# Side-chain replacements in a nanobody against Replication factor A protein 3

Target, Replication factor A protein 3 from Zoopagomycota: MEKPTPRVNSGMLPQYTNTSVRLVGKVLQVQGTKAILEASDHGKVNIDLMPENNFGTQYVEVIGLVQDGRSIQEYSSCNLGDNFDLGNYNKLVELSQKYQGLFQ

Starting nanobody: QVQLVESGGGLVQAGGSLRLSCAASGNTSNIVSMGWYRQTPGSQRELVATIFFETNPIAGNTNYVDSVKGRFTISGDNAKNTVYLQMSSLKPEDTAVYYCNLDYDNEDSTVFDEYWGQGTQVTVSS

The site lay mainly on the target's strands. The binder's CDR2 met target Leu28 and Gln29, its CDR3 covered Lys34, Ile36 and Lys44, and its framework reached Lys26 and Glu38. Numbering is sequential along each chain, with no antibody scheme applied.

All structures and binding effects here were model predictions, so experiments might disagree. Each variant was compared with the best design so far, called the reference.

## Threonine 28 to isoleucine

Changing threonine 28 to isoleucine rendered the nanobody a more potent binder in the prediction, and this became the reference. Neither side chain at this CDR1 position held a steady target contact, suggesting an indirect effect. Elsewhere, binder Val32 gained packing on target Gln29, and binder Glu46 and Leu47 engaged target His42, while binder Asn63 and Phe112 lost hydrogen bonds.

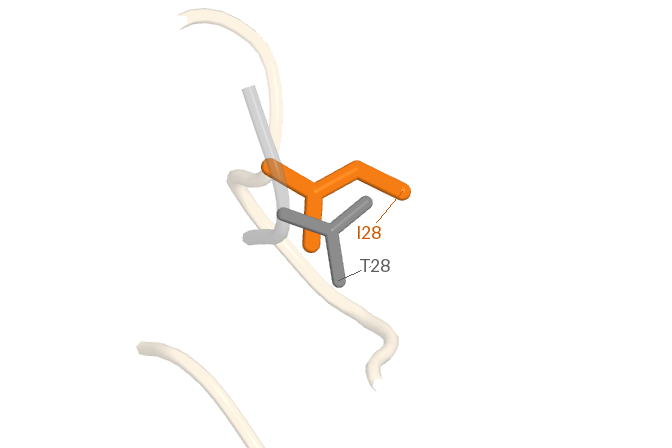
Threonine 28 to isoleucine, with the old side chain gray and the new one orange; target residues, blue in these close-ups, are too distant to appear. Only one of the repeated predictions is pictured each time, with dashes for its possible hydrogen bonds; the description keeps to bonds found in a majority of the models.

## Serine 109 to threonine

With serine 109 changed to threonine, predicted affinity held, and the reference stayed. Both versions of this CDR3 residue hydrogen-bonded to target Lys34 through the backbone, which probably made the extra methyl group unimportant.

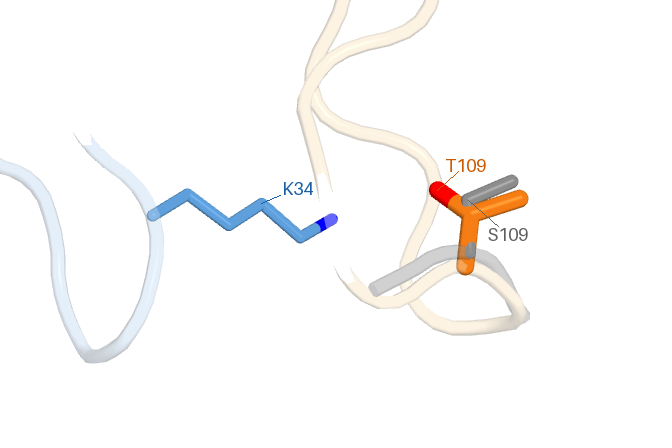
Serine 109 to threonine, beside target Lys34.

## Aspartate 105 to glutamate

The aspartate 105 to glutamate variant was predicted to bind more avidly and was carried forward. In CDR3, aspartate had made a salt bridge with target Lys34 and a hydrogen bond to Gln31. Glutamate kept the bridge and traded the hydrogen bond for packing on Lys34. Its extra methylene may have suited the long lysine, outweighing the loss of a salt bridge between binder Glu114 and target Arg70.

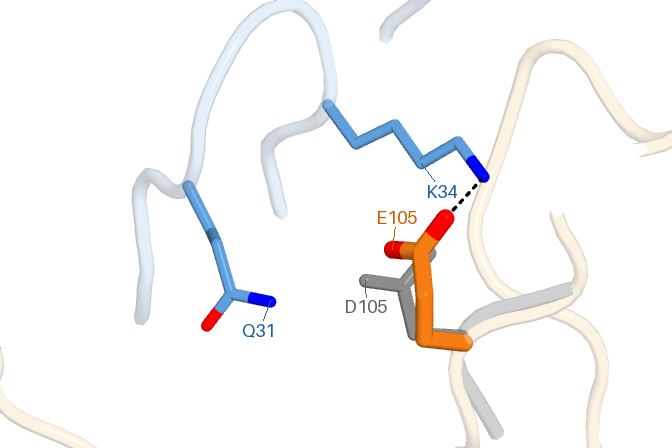
Aspartate 105 to glutamate, with target Gln31 and Lys34.

## Phenylalanine 112 to asparagine

For predicted binding, phenylalanine 112 to asparagine made the binder far inferior to the reference. The CDR3 ring had rested against target Gln29, Gln31, Lys34, Ala35 and Ile36, and the variant had no reliable docking position. A small amide presumably could not replace that broad nonpolar surface.

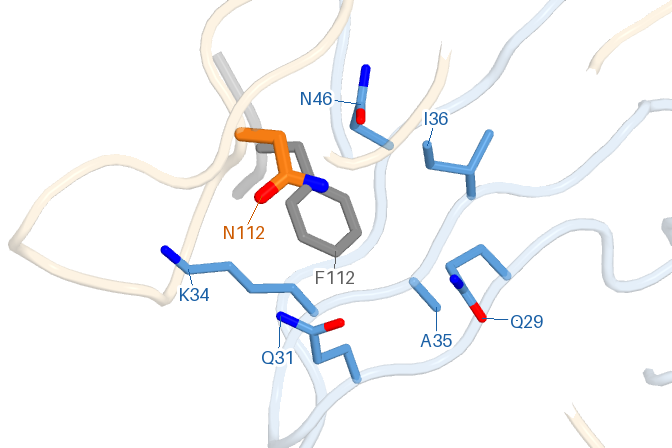
Phenylalanine 112 to asparagine, laid onto the earlier pose, with target residues including Gln31, Lys34 and Ile36.

## Isoleucine 58 to tyrosine

Replacing isoleucine 58 with tyrosine brought a decline in computed binding, so isoleucine stayed. This CDR2 residue had packed against target Val27, Phe55 and Thr57. Tyrosine lost Thr57, reached Val30 and Gly56, and formed hydrogen bonds involving Phe55 and Gln58. These added contacts did not explain the decline, though the ring may have fitted less comfortably.

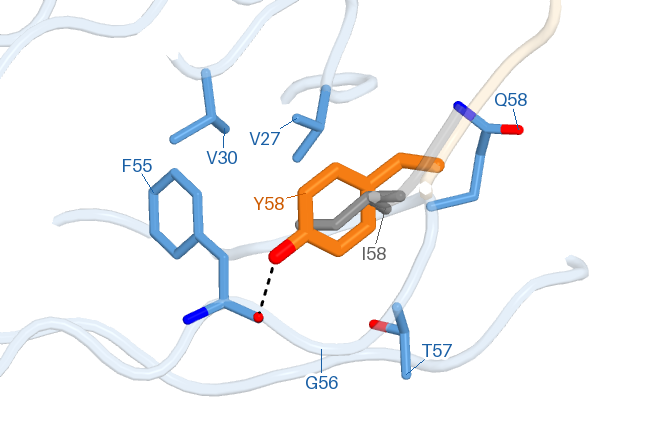
Isoleucine 58 to tyrosine, with target Val27, Val30 and Phe55 through Gln58.

## Phenylalanine 52 to leucine

Phenylalanine 52 to leucine made the binder more potent in the model, giving a new reference. The CDR2 ring had touched target Leu28 and Gln29, whereas leucine touched only Gln29. However, binder Ala59 now packed on target Val27 and Leu28, and binder Asn56 moved its hydrogen bond from the target backbone at Leu28 to Val30. Leucine's shape may have let the loop settle better.

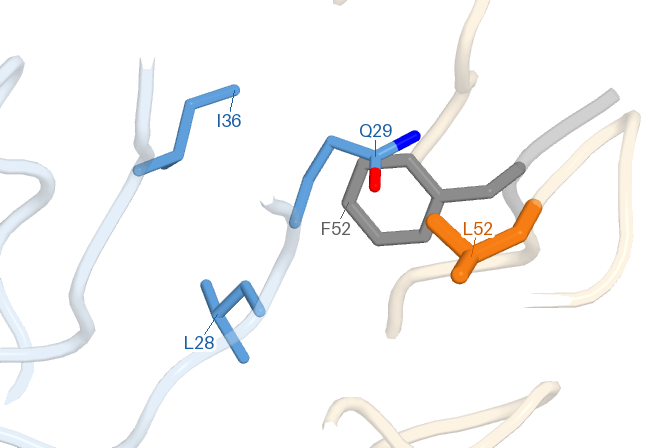
Phenylalanine 52 to leucine, with target Leu28, Gln29 and Ile36.

## Glutamate 107 to serine

When glutamate 107 was changed to serine, predicted affinity fell sharply, and the replacement was dropped. No dependable complex emerged. This CDR3 glutamate had only grazed target Lys34, so direct contact could not account for the loss. Its charge may have helped near the lysine, or it may have supported the loop.

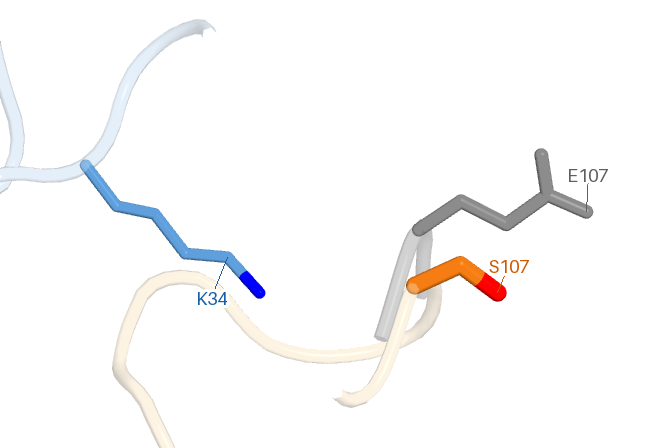
Glutamate 107 to serine, near target Lys34.

## Valine 111 to alanine

The valine 111 to alanine variant was expected to bind far less avidly than the reference. Valine, in CDR3, had lain against target Asn46 and Asp48, and with alanine the binding arrangement became uncertain. Even beside polar residues, the branched side chain seemed to provide needed packing.

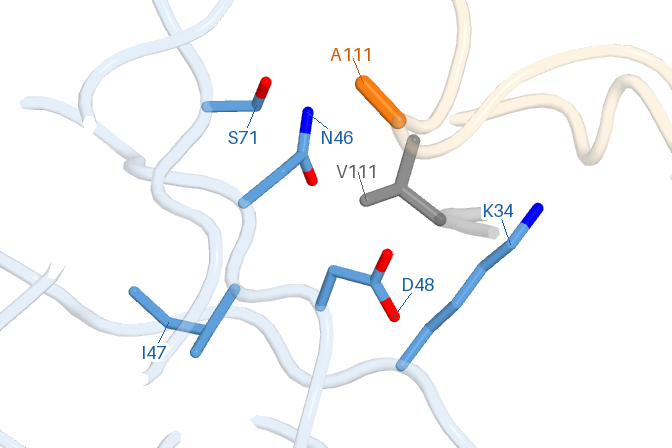
Valine 111 to alanine, with target residues including Asn46 and Asp48.

## Glutamate 114 to proline

In modelled binding, glutamate 114 to proline left the binder far behind the reference, with no convincing placement on the target. The CDR3 glutamate had formed a salt bridge with target Lys44. Proline both removes the charge and constrains the backbone, and either could have been responsible.

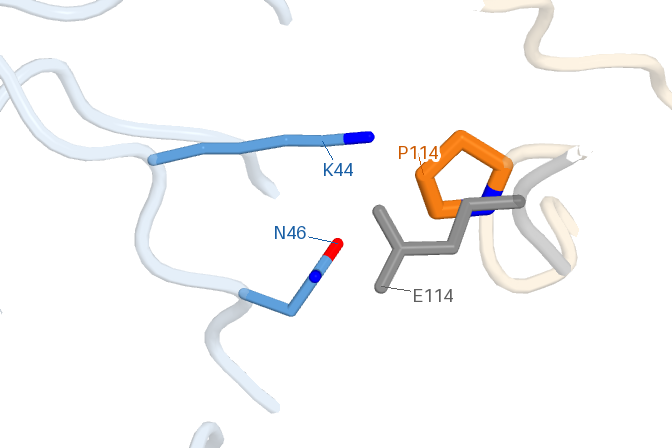
Glutamate 114 to proline, laid onto the earlier pose, with target Lys44 and Asn46.

## Asparagine 56 to glycine

Changing asparagine 56 to glycine produced a steep decline in predicted binding, and asparagine was retained. Its amide had hydrogen-bonded to target Gln29 and the backbone of Val30. Glycine has no side chain to do this and may also have loosened CDR2, which would fit the variant's lack of a well-defined complex.

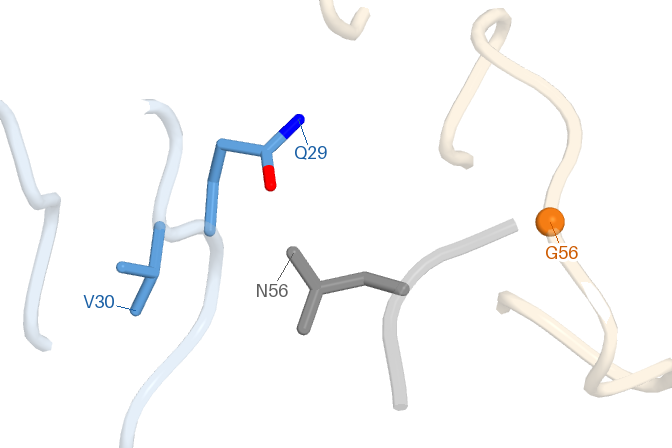
Asparagine 56 to glycine, laid onto the earlier pose, with target Gln29 and Val30.

## Isoleucine 58 to valine

Isoleucine 58 to valine rendered the binder much less potent in the prediction and was set aside. In the current reference, isoleucine touched target Val27, Phe55, Gly56 and Thr57. Valine, a carbon shorter, kept only Thr57, suggesting that reach mattered. Binder Gln44, in the framework, also lost hydrogen bonds to target Ser10, Gly11 and Asp41.

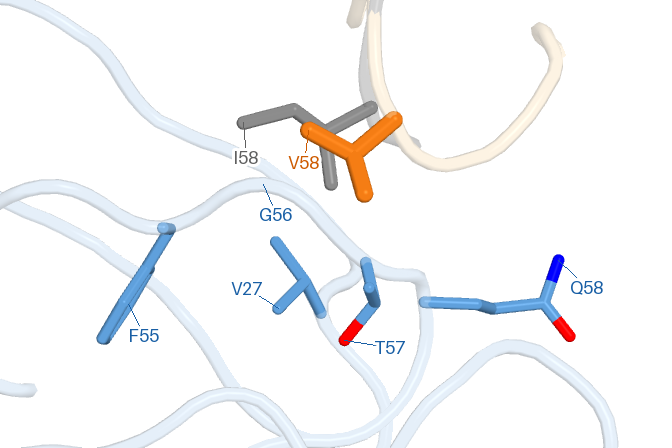
Isoleucine 58 to valine, with target Val27 and Phe55 through Gln58.

## Isoleucine 28 to valine

When isoleucine 28 was shortened to valine, computed affinity stayed about level, and the reference was unchanged. Neither residue steadily touched the target, and the loss of binder Gln44's hydrogen bond to the target Asp41 backbone carried no evident cost. Either branched nonpolar residue seemed to serve in CDR1.

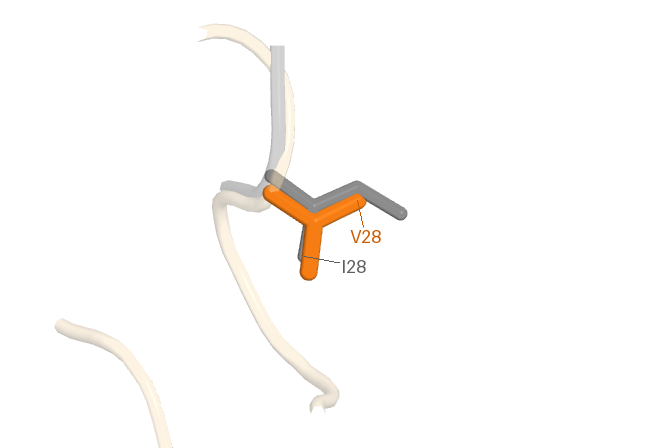
Isoleucine 28 to valine, with no target residue close enough to draw.

## Isoleucine 58 to aspartate

The isoleucine 58 to aspartate variant was predicted to bind far less avidly than the reference and could not be placed with confidence. It offered a short, charged side chain where isoleucine had packed on target Val27 and Phe55. Shielding a carboxylate from water there would probably be costly.

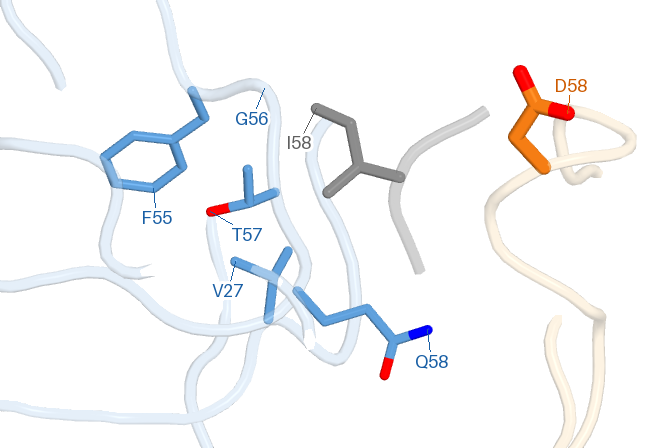
Isoleucine 58 to aspartate, laid onto the earlier pose, with target Val27 and Phe55 through Gln58.

## Leucine 52 to isoleucine

As far as predicted binding went, leucine 52 to isoleucine was inferior to the reference. Both isomers packed on target Gln29, but binder Ala59 lost its contact with target Val27. Branching closer to the backbone may have disturbed the CDR2 arrangement that leucine allowed.

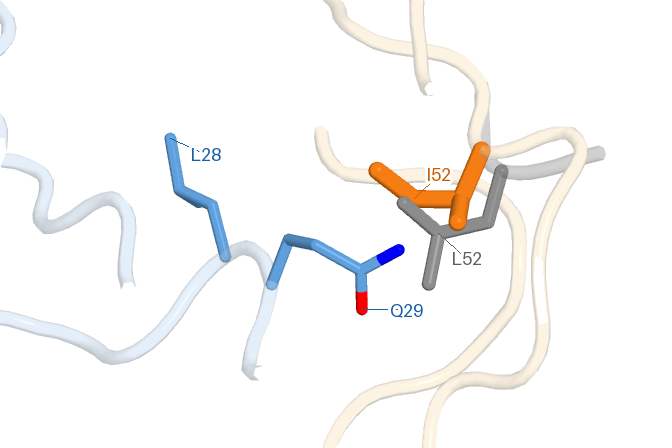
Leucine 52 to isoleucine, with target Leu28 and Gln29.

## Alanine 59 to glutamate

Switching alanine 59 to glutamate gave a large drop in expected binding and no trustworthy pose, so alanine stayed. Its methyl group in CDR2 had sat against target Val27 and Leu28. Glutamate was plausibly too large or too polar for that spot.

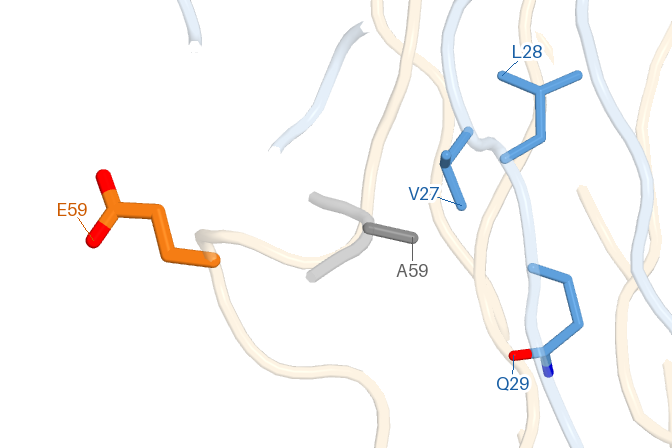
Alanine 59 to glutamate, laid onto the earlier pose, with target Val27, Leu28 and Gln29.

## Asparagine 106 to arginine

Asparagine 106 to arginine made the binder far less potent in the model and was not kept. Asparagine had a backbone hydrogen bond to target Lys34, while arginine held no lasting target contact. Framework contacts with target Asp41 and His42 also disappeared. A bulky positive group near the lysine may have displaced CDR3.

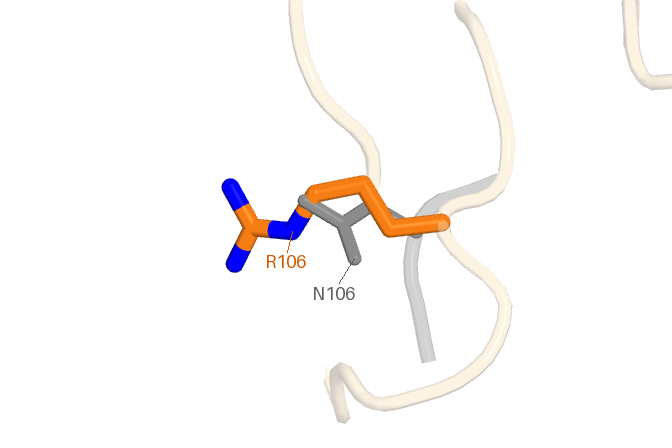
Asparagine 106 to arginine, with the old binder laid onto the new pose and no target residue close enough to draw.

## The resulting design

The best design combined threonine 28 to isoleucine, aspartate 105 to glutamate and phenylalanine 52 to leucine. It was predicted to bind far better than the starting nanobody, with a confidently modelled interface.

Final sequence: QVQLVESGGGLVQAGGSLRLSCAASGNISNIVSMGWYRQTPGSQRELVATILFETNPIAGNTNYVDSVKGRFTISGDNAKNTVYLQMSSLKPEDTAVYYCNLDYENEDSTVFDEYWGQGTQVTVSS

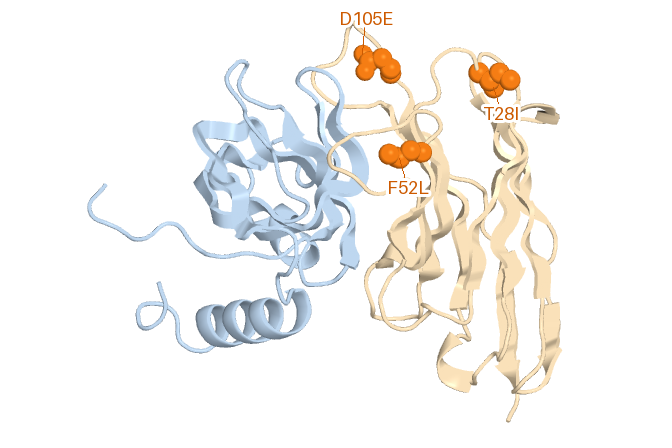
The whole final complex, with the target pale blue, the binder pale orange and the changed side chains as orange spheres.

## What this target wants from a binder

In CDR2, the predictions favored closely fitted side chains: Leu52 against target Gln29, Asn56 hydrogen-bonding to Gln29 and Val30, Ile58 reaching Val27 and Phe55, and a small Ala59 on Val27 and Leu28.

In CDR3, they favored Phe112 and Val111 for packing, and acidic residues near the target's lysines: Glu105 and Glu107 by Lys34, and Glu114 by Lys44. Binder position 109 accepted serine or threonine, and position 28, off the interface, did well with isoleucine or valine.

The predictions argued against shrinking the binder's packing residues at 58, 111 and 112, putting acids at 58 or 59, or introducing glycine at 56, arginine at 106 or proline at 114. Extra bulk did not help at 58 either, where tyrosine made more contacts but lowered predicted binding.